Side chain changes in a minibinder for a DUF2283 protein

The starting design is an 89-residue minibinder that lays two helices across the strands and loops of its target, a DUF2283 domain-containing protein from Actinomycetes.

The target, possibly one domain of the full protein: MKDALEPLRVTYDAEANAAYIYFVPEIEAGGIARTVPLGGGEHPWMVNTDVGADGQILGPEVLDAHCLLPAALIGT

The starting binder: MSFMEKSEELIADIRLAGRNSGDKEADRLSAKLNLGFTQHAVPVYDKGKNATEKEIKAAEEAFDALKKELPQFKDQVKDVEKEFYKKVN

The binder's first helix runs from target Trp45 and Pro37, past the acidic Asp50 and Glu61, to a loop around Gly30. Its second helix reaches from target Asp13 and Glu15 to Met46 and Trp45. All structures and binding changes here are computed by a model, and none has been measured. Each variant is built on and compared with the reference, the best design so far. Substitutions are always in the binder.

What do L16H and T38G do together? Leu16 rests on target Ile32 and Arg34, and Thr38 on target Met46. Predicted affinity is about the same, so the reference stays. His16 adds contacts, including a hydrogen bond to target Thr35, but Gly38 gives up Met46 and the first helix loses some of its hold on target Trp45. Gains and losses may cancel.

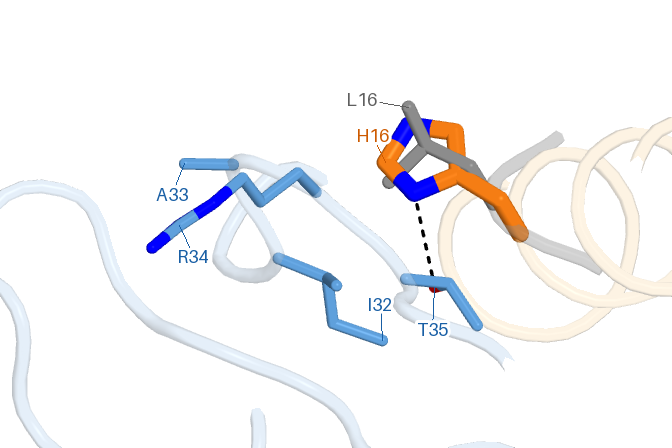
L16H, with the old side chain in gray, the new one in orange, and target Ile32, Ala33, Arg34 and Thr35 in blue. Here and below, any dashes link polar atoms that lie close in one sampled model; the text goes by what most predictions agree on, which may be fewer bonds.

What if the same positions, facing target Ile32, Arg34 and Met46, take L16T and T38L? Predicted affinity rises, and this becomes the reference. Thr16 hydrogen bonds to both the backbone and side chain of target Thr35, while Leu38 lies against target Trp45 and Met46. A hydroxyl plausibly suits the polar strand and leucine the hydrophobic patch, though their shares cannot be separated.

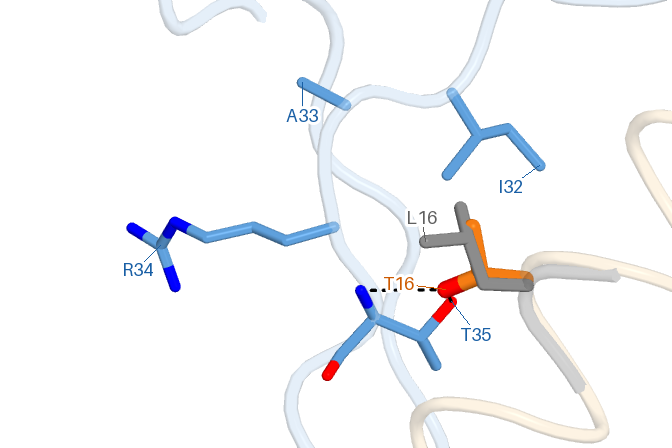
L16T beside target Ile32, Ala33, Arg34 and Thr35.

How do T16S and N20S fare? Thr16 bonds to target Thr35, and Asn20 to the backbone of target Gly30, Gly31 and Ile32. The pair is strongly disfavored by the calculation. Both serines only graze the target and those hydrogen bonds disappear, suggesting that a small polar group cannot stand in for threonine's shape and asparagine's amide.

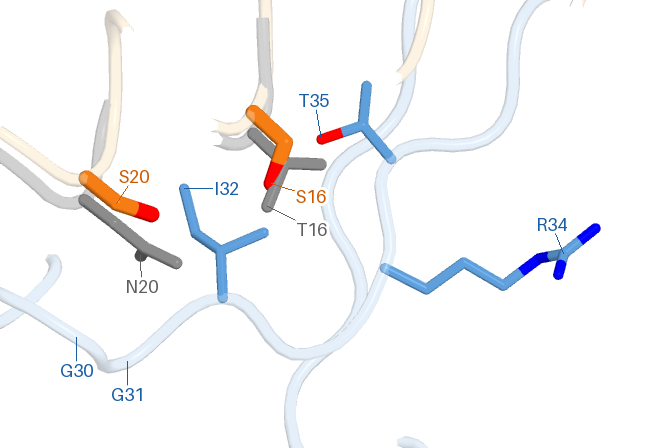
T16S and N20S with target Gly30, Gly31, Ile32 and Thr35.

Does S7A matter, given that Ser7 sits against target Trp45? Predicted affinity hardly moves, and serine is kept. Alanine touches the same ring, so the hydroxyl probably contributes little.

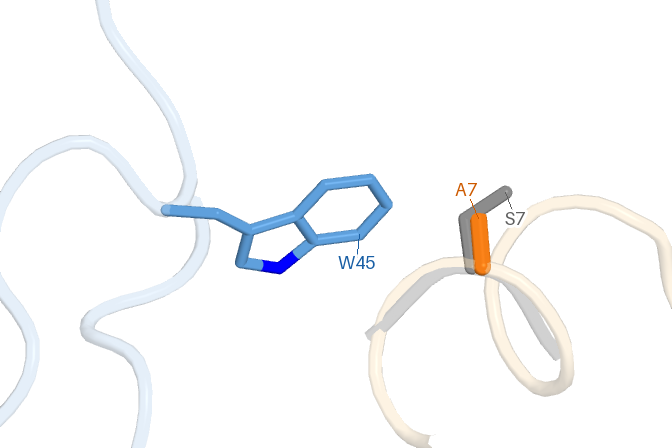
S7A next to target Trp45.

What follows from E8D and R19H? Glu8 lies on target Pro37 and Trp45 and hydrogen bonds to the latter. Arg19 touches target Tyr20 and Ile32, bonds to Tyr22 and forms a salt bridge with Asp50. Predicted affinity falls sharply. The binder can no longer be placed reliably, so new contacts are unknown. Both replacements are shorter, and lost reach is one possible cause.

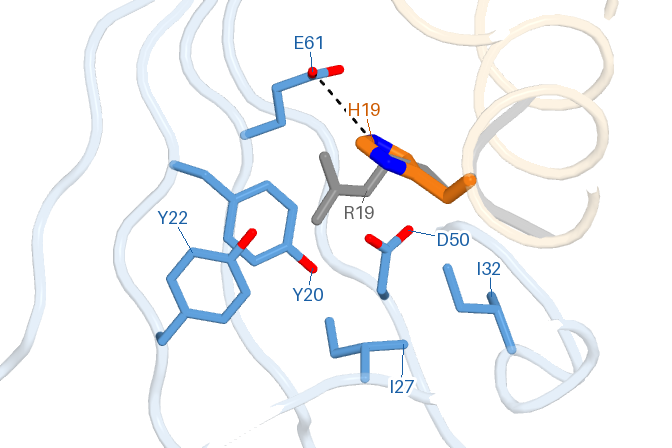
R19H among target Tyr20, Tyr22, Ile32 and Asp50.

What about A31Y, where Ala31 only brushes target Ala16, Ala18, Glu61 and Leu63? The predicted effect is strongly negative. Tyr31 hydrogen bonds to target Asp13 and presses on Ala16 and Ala18, while binder Lys32 stops packing against target Glu15. The contacts alone do not explain so large a drop, but the ring may be too bulky for the space.

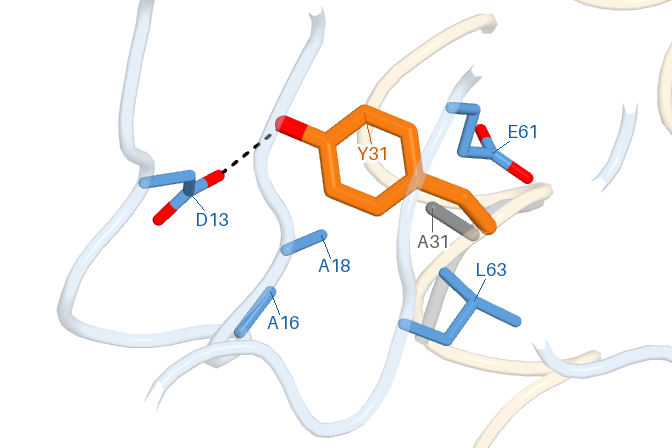
A31Y with target Asp13, Ala16, Ala18, Glu61 and Leu63.

How does the design respond to S7P with Q39F? Ser7 contacts target Trp45, and Gln39 scarcely reaches target Asp64. Predicted affinity is lower. Phe39 settles on target Met46 and Asp64, and Pro7 still meets Trp45, but binder Met4 loses that ring and Glu8 loses its hydrogen bond to it. Proline may distort the first helix enough to outweigh the added packing.

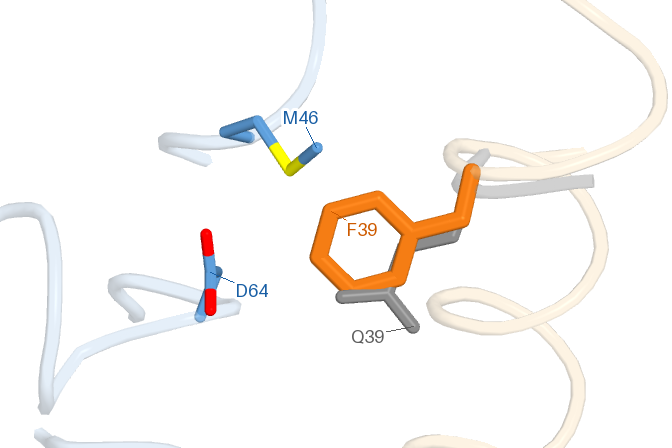
Q39F near target Met46 and Asp64.

What comes of R28S and K47L? Arg28 forms salt bridges with target Asp13 and Glu15, whereas Lys47 has no lasting contact with the target. The change is computed to be favorable, and both substitutions enter the reference. Ser28 hydrogen bonds to Asp13, and Leu47 stays out of the interface. A compact hydrogen bond may fit here better than a long, flexible ion pair, although an indirect effect of Leu47 cannot be excluded.

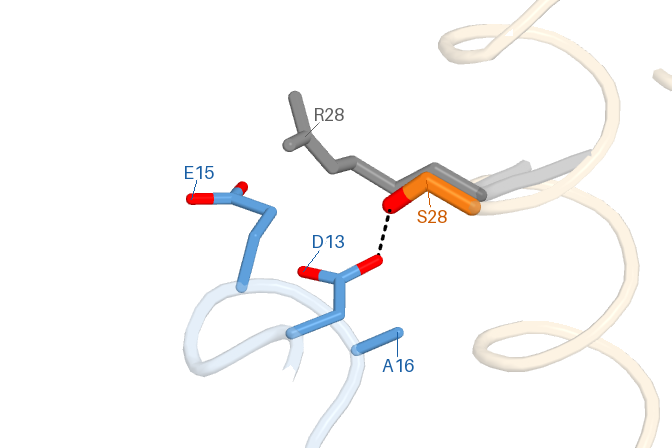
R28S facing target Asp13, Glu15 and Ala16.

What does N34R do at a position where asparagine just skims target Leu63? Predicted affinity is higher, and the substitution is carried forward. The binder's new Arg34 forms a salt bridge with target Glu61, and binder Asp27 no longer sits close to that like charge. Binder Ile11 also gains contact with target Pro37. This substitution acts alone, and better charge pairing is the likely reason.

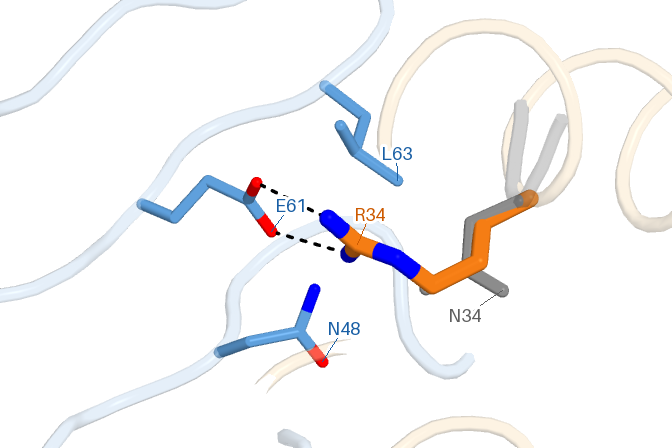
Binder substitution N34R with target Asn48, Glu61 and Leu63.

How do M4L and L38K compare with this reference? Met4 leans on target Trp45, and Leu38 on Trp45 and Met46. Predicted affinity falls. Leu4 keeps its contact, but Lys38 trades Trp45 for target Pro44 while staying on Met46. A charged side chain is probably a poorer partner for this hydrophobic patch.

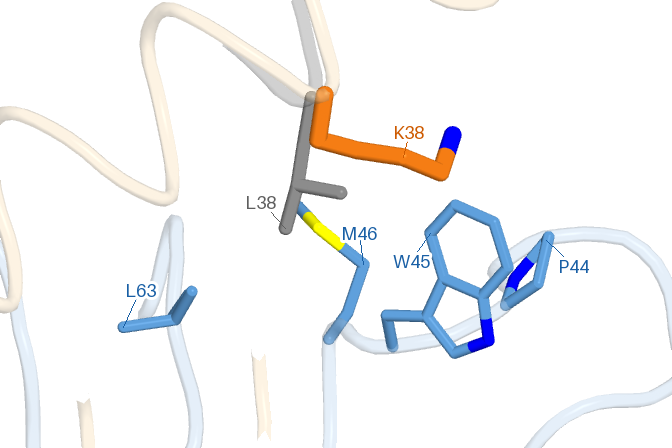
L38K beside target Pro44, Trp45, Met46 and Leu63.

What happens with N20L, which replaces the asparagine bonded to the target backbone from Gly30 to Ile32? The calculation disfavors it heavily. Leu20 finds no stable contact. Binder Arg15 and Leu35 pick up new partners, but Glu8 and Ile11 lose target Pro37. Leucine is close to asparagine in size yet has no amide, so those hydrogen bonds appear to anchor this end of the helix.

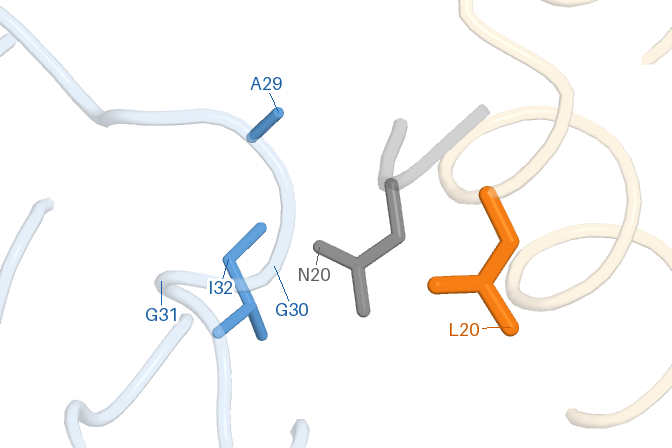
N20L at the target loop from Ala29 to Ile32.

Where do R15I and A31M lead? Arg15 now bridges to target Asp50 and Glu61 and lies against Tyr20 and Thr35, while Ala31 makes only glancing contacts. The predicted effect is negative. Ile15 meets target Thr35 and Asn48, and Met31 meets target Ala18 and Leu63. Binder Arg19 takes over the bridge to Asp50, but Thr16 loses its backbone hydrogen bond. The new packing seemingly fails to repay the lost polar interactions.

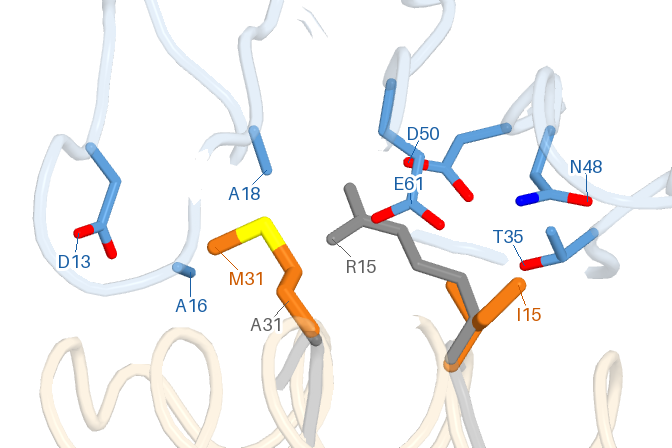
R15I and A31M with target Ala18, Thr35, Asn48, Asp50 and Glu61.

What is the effect of E8Q with A12L? Glu8 touches target Pro37 and bonds to Trp45, and Ala12 sits on target Thr35 and Pro37. This variant is computed to be unfavorable. Both new residues keep those neighbors, but the hydrogen bond to Trp45 is gone, and binder Ile11 and Arg15 lose packing. The larger leucine may prop the helix away from the target.

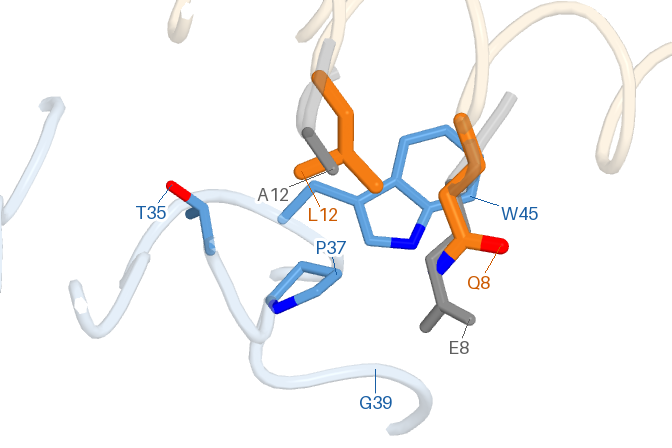
E8Q and A12L against target Thr35, Pro37 and Trp45.

Does I11A make a difference, with Ile11 resting on target Pro37 and Trp45? Predicted affinity falls. Ala11 has no consistent contact, binder Glu8 loses its bond to Trp45, and binder Ala12 slips off target Thr35. Isoleucine's hydrophobic bulk probably helps seat its neighbors as well as itself.

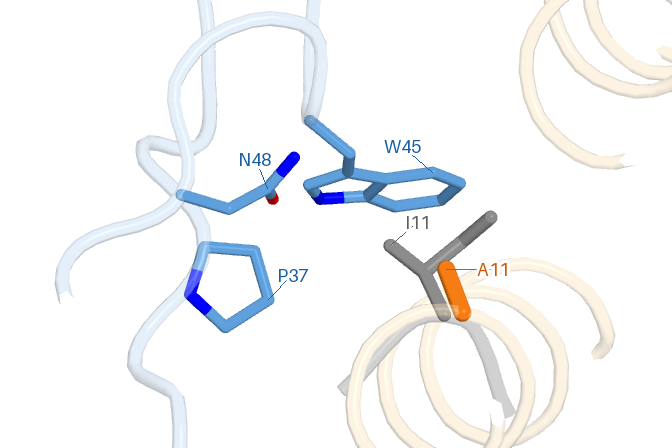
I11A near target Pro37, Trp45 and Asn48.

And M4K together with K32A? Met4 lies on target Trp45, while Lys32 touches target Ala16 and forms a salt bridge with Glu15. The predicted effect is about neutral, and the reference stands. Lys4 still reaches Trp45, perhaps through its hydrocarbon stem, and Ala32 retains Ala16. The salt bridge appears dispensable, at least in this pairing.

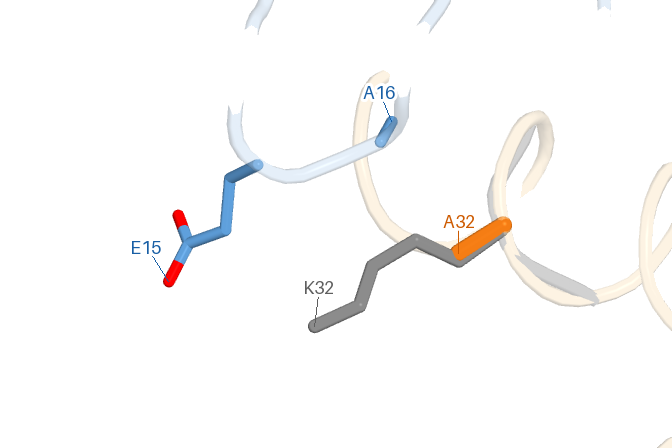
K32A beside target Glu15 and Ala16.

How does A12I combine with L38H? Ala12 contacts target Thr35 and Pro37, and Leu38 covers target Trp45 and Met46. Predicted affinity is much lower. Ile12 keeps only Pro37, and His38 leaves Trp45, holding Met46 and bonding to the backbone of target Pro44. Binder Ile11, Arg15 and Thr16 all lose packing, and Asp27 is again near target Glu61. Crowding at position 12 and polarity at 38 could both contribute.

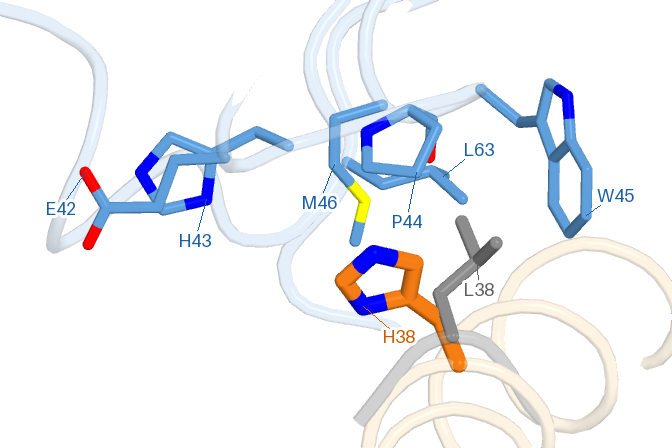
L38H with target Pro44, Trp45 and Met46.

What about M4S and E8D, when Met4 and Glu8 both contact target Trp45 and Glu8 also reaches Pro37? The pair is computed to be highly unfavorable. Ser4 drops out of the interface, Asp8 only grazes target Pro44 and Trp45, and the binder shifts, costing its Ser7, Ile11 and Ala12 contacts despite gains elsewhere. Aspartate preserves the charge, so side chain length is a plausible explanation.

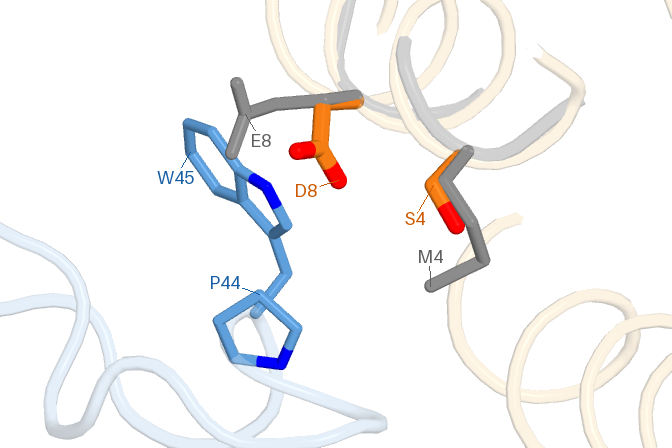
M4S and E8D near target Pro44 and Trp45, with the old binder laid onto the new pose.

What does S28Y do to a site where serine hydrogen bonds to target Asp13? It is disfavored by the calculation. Tyr28 gives up that bond and lies on target Glu15 and Ala16, while binder Lys32 loses its salt bridge and its contact with Ala16. As with arginine earlier, a large side chain seems to suit this spot less well than serine.

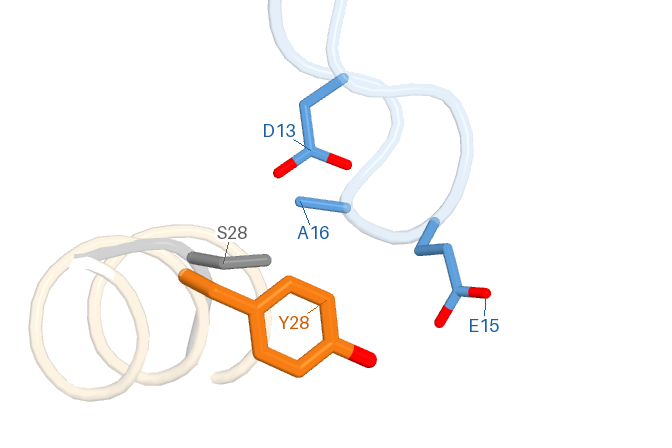
S28Y facing target Asp13, Glu15 and Ala16.

How do K32L and R34E turn out? Lys32 pairs with target Glu15, and binder Arg34 with target Glu61. Predicted affinity falls steeply, and the model offers no trustworthy arrangement from which to read contacts. Since losing Lys32 was tolerated earlier, the likelier cause is repulsion between the new Glu34 and target Glu61.

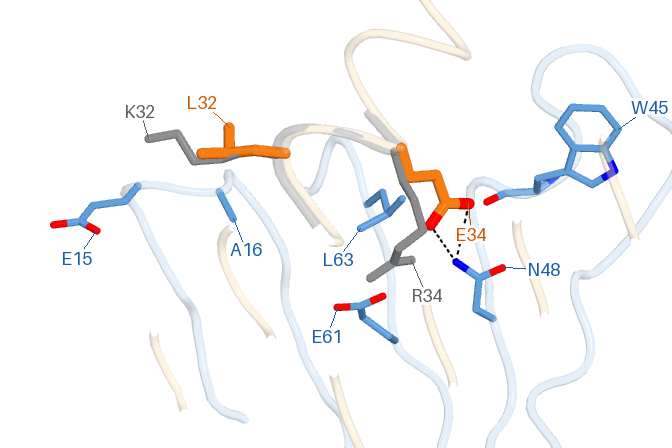
K32L and R34E with target Glu15, Ala16, Glu61 and Leu63.

The best design overall carries L16T, R28S, N34R, T38L and K47L. Its predicted affinity is far higher than that of the start, and its interface is modelled with confidence.

Its sequence: MSFMEKSEELIADIRTAGRNSGDKEADSLSAKLRLGFLQHAVPVYDLGKNATEKEIKAAEEAFDALKKELPQFKDQVKDVEKEFYKKVN

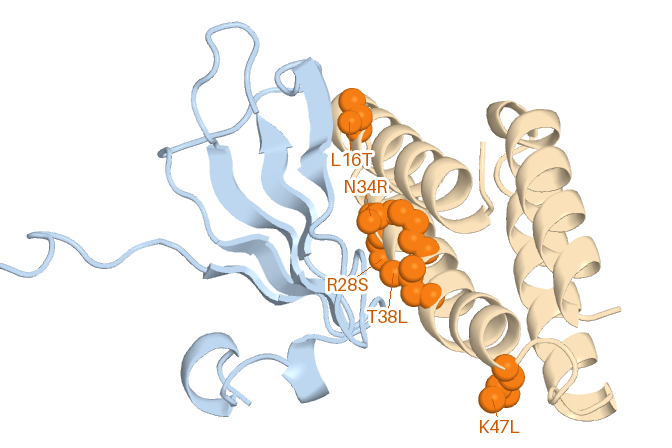
The final complex, with the target in pale blue, the binder in pale orange and side chains that differ from the start as orange spheres.

The predictions favor a binder that covers the target's hydrophobic patch at Pro37, Trp45 and Met46. Binder Ile11 and Leu38 supply nonpolar bulk, and Glu8 has the reach to hydrogen bond to the tryptophan. At the other end of the first helix, they favor well-placed polar groups, with Thr16 bonding to target Thr35 and Asn20 to the backbone of the Gly30 loop. Opposite target Asp50 and Glu61 they favor positive charge, from binder Arg15 and Arg34, while a small Ser28 suits target Asp13.

Binder positions 4, 7 and 32 tolerate some change, whereas 12 and 31 look best kept small. The calculations argue against aromatic rings at 28 or 31, trimming Ile11 and removing the amide at 20. With less certainty, because these came in pairs, they also discourage proline at 7, shorter side chains at 8 or 19, an acid at 34, and lysine or histidine at 38.